The target is a DUF4942 domain-containing protein from Enterobacteriaceae.

Target sequence: MDNVISTFQHLHASKNETFVTGIIDVFRKLSWDYKTNNPCRLGKKIILEGVLSINVSRNRYASVRTNAQNWINDLARAFCLIDKKNVPDSRIAEGSQYRDFINLNSYTLNGVFTCEWFTIKSFWKGSAHVTFTRPDLVDKINEIVASRYPDALPSRV

Starting minibinder: SLSTEEQVLKLMLRFIMTAQVDIVLDILDSDGPISSEQKEKIAIVLNMMQFFGGVDVSKLFDKNGKFNRKKMKKAAKKFKKKLEKLFQ

Folding the sequences together gives this model.
Amino acid sequence: MDNVISTFQHLHASKNETFVTGIIDVFRKLSWDYKTNNPCRLGKKIILEGVLSINVSRNRYASVRTNAQNWINDLARAFCLIDKKNVPDSRIAEGSQYRDFINLNSYTLNGVFTCEWFTIKSFWKGSAHVTFTRPDLVDKINEIVASRYPDALPSRV
Amino acid sequence: SLSTEEQVLKLMLRFIMTAQVDIVLDILDSDGPISSEQKEKIAIVLNMMQFFGGVDVSKLFDKNGKFNRKKMKKAAKKFKKKLEKLFQ
């Protein structure tokens, strides 16, 4: 943890509480229950925008943007590490599997992509709803954040 | 070398930050007026650039509080490159 924090502080002109505030603000904006004032944590589901490119030629079709493929790979890799699983090569990892699933369903967007860690439902506005299937691992991720950034997550009840 | 917890935190931060910057770059590439929801997303990235990137974000706004799309886009692209190098 100290190496990660130190590395981020090198990006700033100031090594102070503003770094911690920035991390907390990012986690707060990812909370899906923003109306309760409580959660600065990953919930059961997240919504990613800008996941699909929607192309119109003869027929409307979708493809996964390269940036979004990388986002999904990183998210899945975090779950792999927590669950002590082998991290697959990025070319065959979950982001690539999701891209392949969308390629097979590019004209309909029918179906839900499933991997060990989450499901992804895709929408014509280019967004994706990622639903986590391992709440135990989501809890561990939130605990790691809370141990380093205690104001990023609500206190346990 | 990084512990498992440090690797997980690094990956979650890379995921969160790069996704937010990419969303804002998409907003800045569009032609339409910027909605209040989109302004909130831009504010998140401005905070990231100030806190992590050493950017004087006040230079991206005029005296009336309007930001310059061109300057913001250039700053966000530069910041994204810093994030990518940091997380390589």

All structures and binding effects described here are computed, and none has been measured.

What does Leu83His do in the binder's third helix? It is predicted to diminish binding sharply. Leu83 has no steady contact with the target, yet with histidine the model cannot place the binder reliably. The contacts don't explain this, though the leucine may support the binder's own fold.

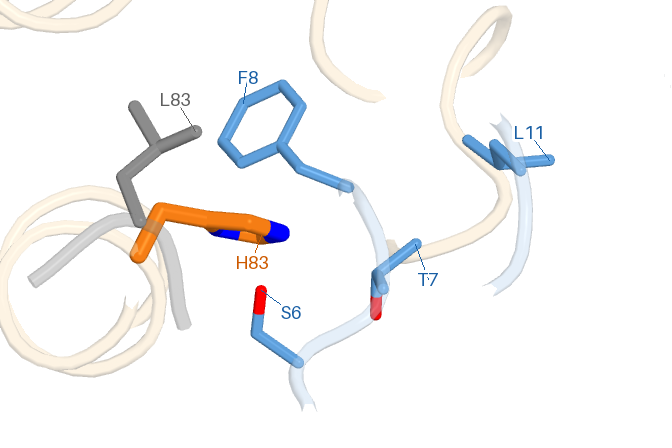
Leu83His near target Ser6, Thr7, Phe8 and Leu11, with the old side chain gray, the new one orange and target residues blue. These views use one predicted model apiece and draw its polar contacts as dashes; the text counts only contacts that most of the models share.

How does Ala19Glu fare in the first helix? Predicted binding is essentially unchanged. Alanine rests against target Trp71, and glutamate keeps that contact while reaching Leu48, to no evident benefit. The starting design remains the current lead.

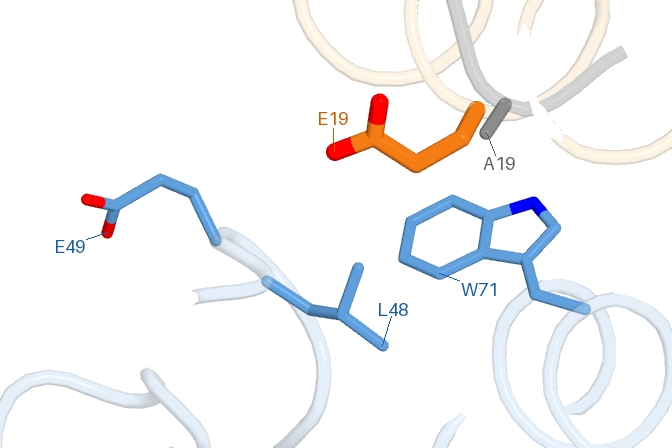
Ala19Glu beside target Leu48, Glu49 and Trp71.

What about Leu2Tyr, Phe15Trp and Ile44Lys together? The variant is computed to be strongly unfavorable, and no dependable complex emerges. In the current lead, Leu2 grazes target Asn3, Phe15 nestles among Ile46, Leu48, Trp71 and Leu75, and Ile44 lies against Lys29. Tryptophan could crowd that pocket and lysine could repel Lys29, but the effects cannot be separated.

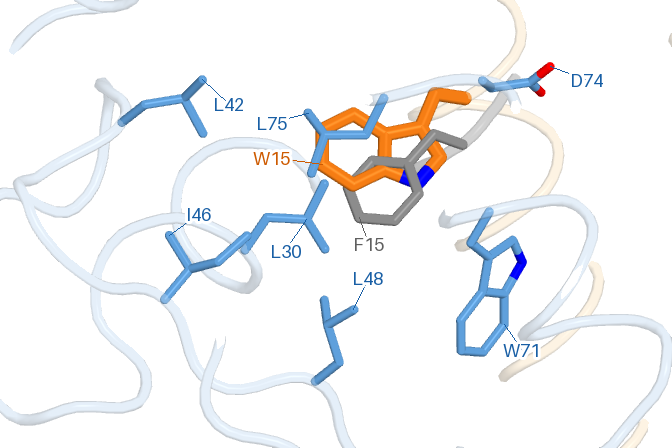
Phe15Trp among target residues including Ile46, Leu48, Trp71 and Leu75.

What happens with Ile16Ala in the first helix? It is predicted to boost binding and becomes the current lead. Isoleucine touches target Val26, Phe27 and Leu30, while alanine keeps only Leu30. However, binder Met17 now meets Val26, Gln20 hydrogen-bonds to that residue's backbone, and Lys10 reaches target Val4. The smaller side chain may let the helix settle more comfortably.

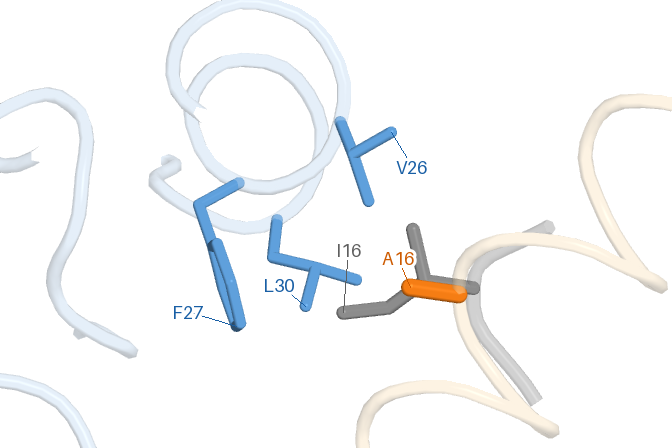
Ile16Ala facing target Val26, Phe27 and Leu30.

And Arg14Val, two positions earlier? By the model, this variant is far less likely to bind. Arginine forms a salt bridge with target Asp74, while valine makes no lasting contact. The binder's Glu6 also loses its salt bridge to target Arg148. The Asp74 pairing seems well worth having, despite the like charge of target Arg77 nearby.

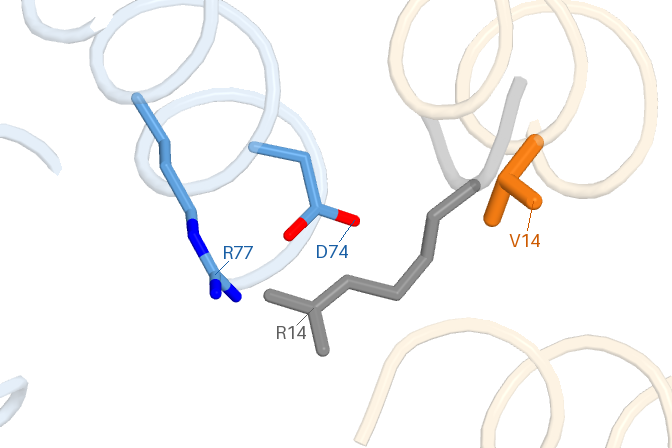
Arg14Val near target Asp74 and Arg77.

How does the same helix respond to Met12Glu? Predicted binding falls steeply. Methionine sits among target Leu42, Leu75, Ala78 and Ile141, and with glutamate the binder's placement becomes uncertain. Burying a charge in such an oily pocket is probably too costly.

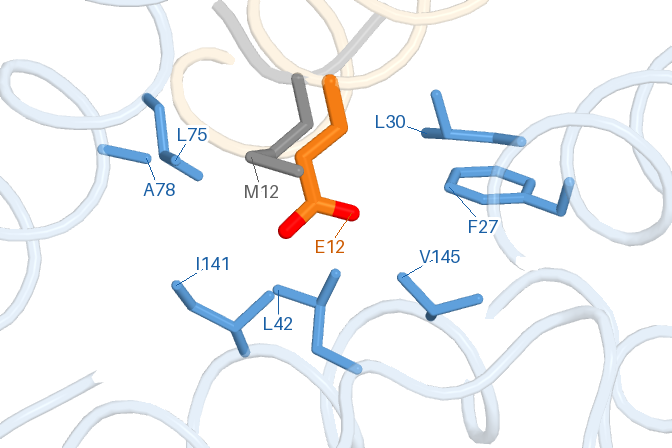
Met12Glu among target residues including Leu42, Leu75, Ala78 and Ile141.

What comes of combining Glu6Asp, Val8Thr and Asp22Asn? This first-helix trio is computed to be unfavorable. Asp6 retains the salt bridge to target Arg148, and Thr8 still touches Ile82 and Ile144, though it brings a polar group to them. Asn22 keeps the hydrogen bond to target Asn67 but drops the one to Trp71, which binder Thr18 picks up. This variant alone cannot assign the blame.

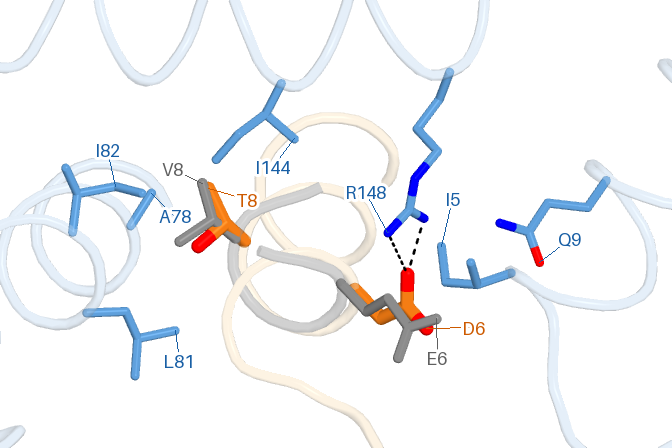
Val8Thr and Glu6Asp with target residues including Ile5, Ile82, Ile144 and Arg148.

What does Glu6Asp do by itself? The model sees little difference, and the current lead stays. Both acids touch target Ile5 and pair with Arg148. The trio's setback therefore probably involves Val8Thr, Asp22Asn or the mutations acting together.

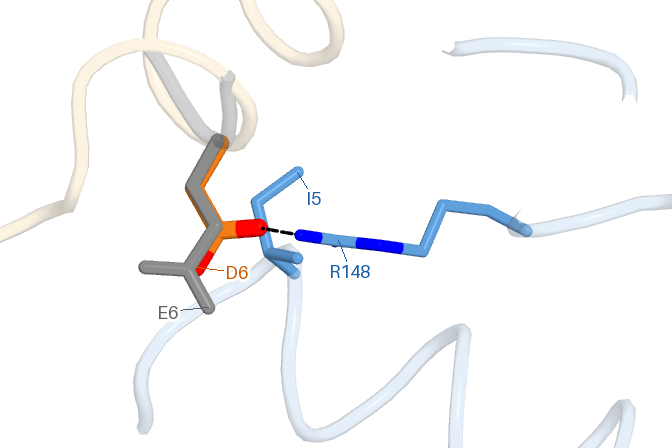
Glu6Asp beside target Ile5 and Arg148.

Where does Lys10Pro leave the design? It is predicted to diminish binding. Lysine lies against target Val4 and Ile5, whereas proline holds neither, and binder Glu6 parts from target Arg148. The lost packing may be responsible, and proline can also distort a helix.

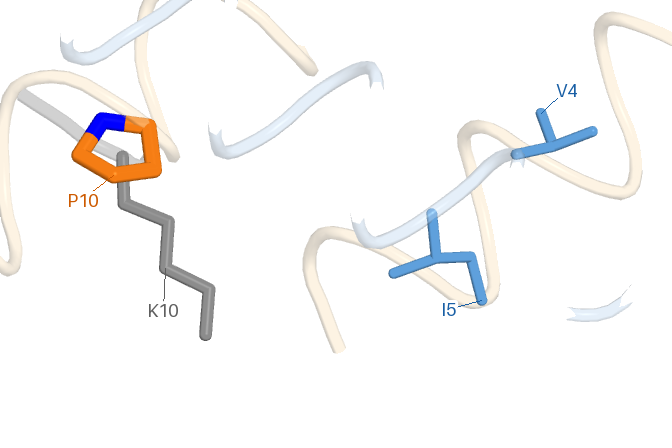
Lys10Pro near target Val4 and Ile5.

How about Asp26Trp, farther along the first helix? This variant is less likely to bind, by the model. It trades a salt bridge with target Arg65 for contact with Gly50, and the binder's link from Glu6 to target Arg148 disappears too. Aromatic bulk appears a poor substitute for the charge pair.

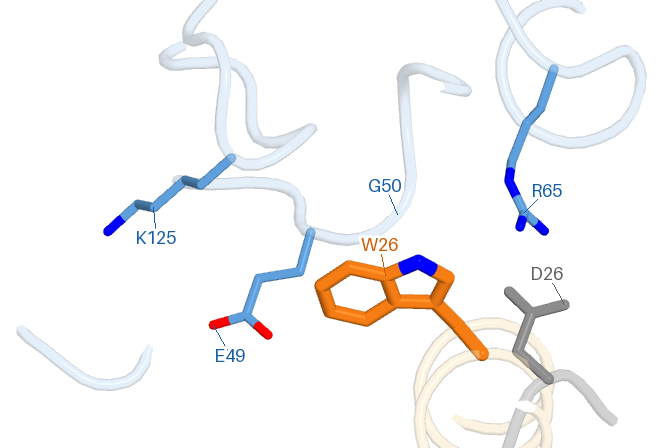
Asp26Trp with target Glu49, Gly50, Arg65 and Lys125.

What is the effect of Ile23Asn, one turn back? The mutation is computed to be favorable and is carried forward. Isoleucine merely leans on target Glu49, while asparagine also hydrogen-bonds to its backbone. A polar amide seems to suit this loop, even though binder Lys41 gives up its salt bridge to Glu49.

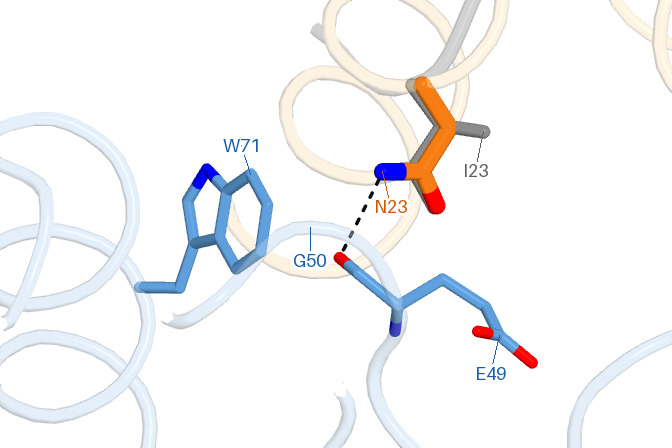
Ile23Asn beside target Glu49, Gly50 and Trp71.

What does Lys10Asp do to the current lead? Predicted binding weakens. Lysine's packing against target Val4 and Ile5 gives way to glancing contacts with Ile5, Phe8 and Gln9. Proline and aspartate both lack lysine's long carbon chain, which may be what counts in this arrangement.

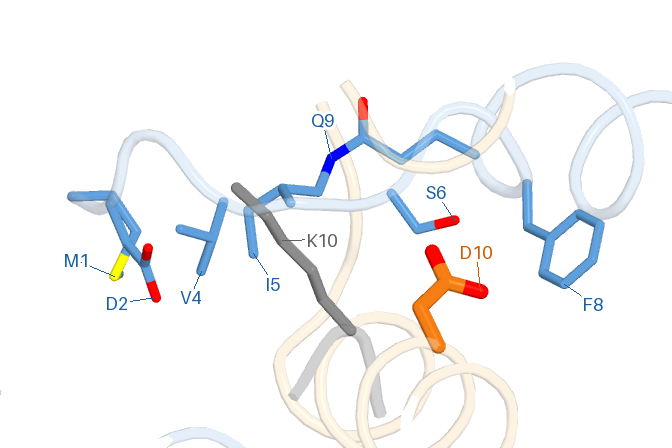
Lys10Asp near target residues including Val4, Ile5, Phe8 and Gln9.

How do Thr18Ser, Ile34Phe and Phe87Val fare together? They are predicted to boost binding, and all three enter the current lead. In the first helix, Ser18 only brushes target Trp71, as threonine did. In the binder's loops, Phe34 meets target Asp2 and Val4 where isoleucine had no steady partner, and position 87 leaves Val4 to graze Arg77.

The binder also shifts on the target, bringing its Leu46 against target Phe8 and its Lys80 into a hydrogen bond with target Asn67. No single mutation can be credited.

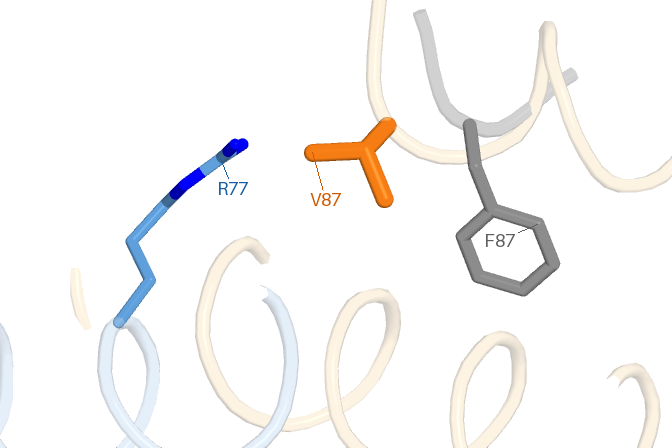
Phe87Val near target Arg77, with the old binder laid onto the new pose.

What about Phe51Trp in the second helix? It is computed to be roughly neutral and is not kept. Phenylalanine touches target Phe19, while tryptophan finds no consistent partner, so this contact appears dispensable.

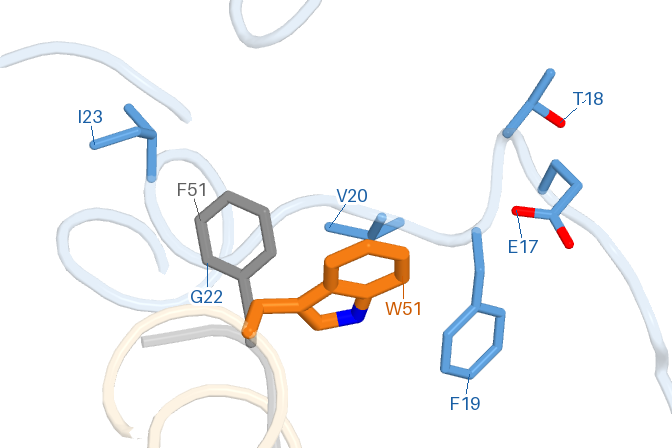
Phe51Trp near target residues including Thr18, Phe19 and Ile23.

How does the loop mutation Phe61Leu turn out? Predicted binding holds about level, and the current lead stands. Leucine keeps the contact with target Ile5 but lets go of Phe8, suggesting that the ring is not essential.

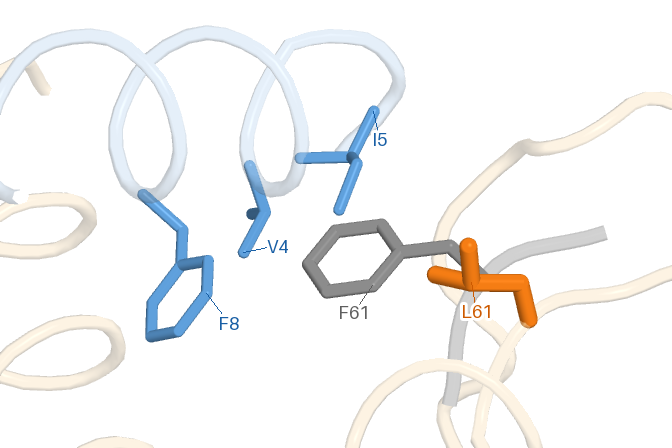
Phe61Leu beside target Val4, Ile5 and Phe8.

What follows from Ala16Pro, Phe34Pro and Phe67Tyr? By the model, the combination is much less likely to bind. Pro16 adds target Val26 and Trp32 to alanine's contact with Leu30, but may strain the first helix. In the loops, Pro34 loses target Asp2 and Val4, and Tyr67 also loses Val4. Any of these could contribute.

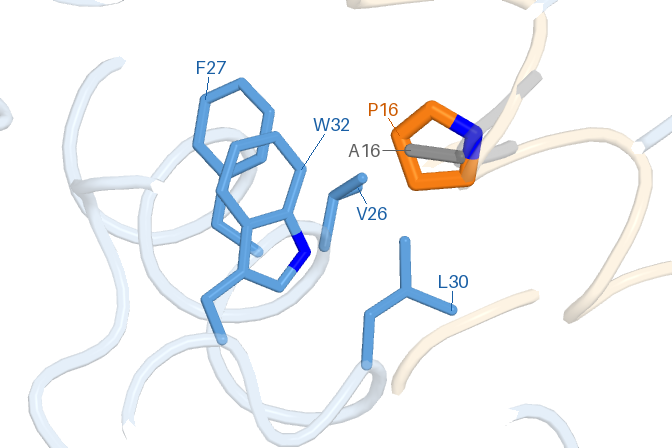
Ala16Pro facing target Val26, Phe27, Leu30 and Trp32.

And what of Glu5Pro? It makes no appreciable difference to predicted binding and is not adopted. Both residues rest on target Ile144. Proline is often tolerated in a helix's first turn, which may explain why it does little harm here.

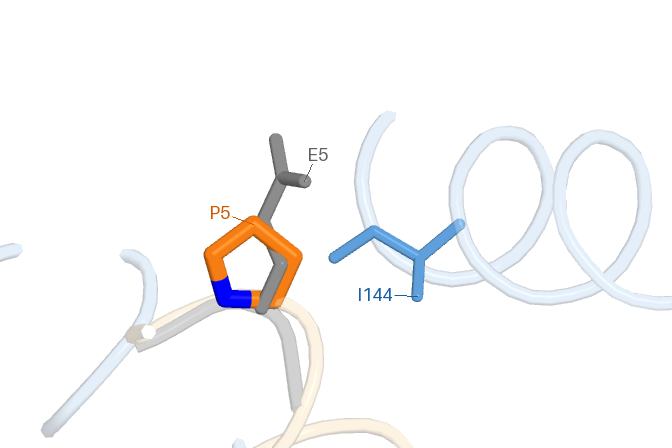
Glu5Pro beside target Ile144.

The best design carries Ile16Ala, Thr18Ser, Ile23Asn, Ile34Phe and Phe87Val. It is predicted to bind far better than the start, and the model is confident in its interface.

Final sequence: SLSTEEQVLKLMLRFAMSAQVDNVLDILDSDGPFSSEQKEKIAIVLNMMQFFGGVDVSKLFDKNGKFNRKKMKKAAKKFKKKLEKLVQ

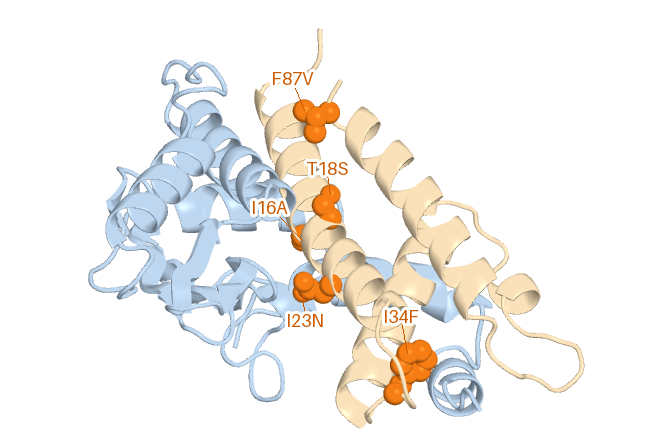
The final complex, with the target pale blue, the binder pale orange and the side chains that differ from the start as orange spheres.

The predictions favor a first helix with a nonpolar core. Binder Met12 fills the pocket around target Leu42, Leu75, Ala78 and Ile141, while Phe15 meets Leu30, Ile46, Leu48, Trp71 and Leu75. Val8 covers target Leu81, Ile82 and Ile144. At binder position 16, facing target Leu30, small alanine is preferred to isoleucine.

Around that core, they favor matched polar partners: binder Arg14 for target Asp74, Asp26 for Arg65, either acid at position 6 for Arg148, and Asn23 for the backbone of Glu49. Binder Asp22 hydrogen-bonds to target Trp71, and Phe34 and Phe67 cover target Val4, though none of the three was changed alone.

The changes the predictions discourage are a buried acid at binder position 12, losing the salt bridges at 14 and 26, proline or aspartate at 10, and histidine at 83. Positions 5, 19, 51 and 61 appear more forgiving.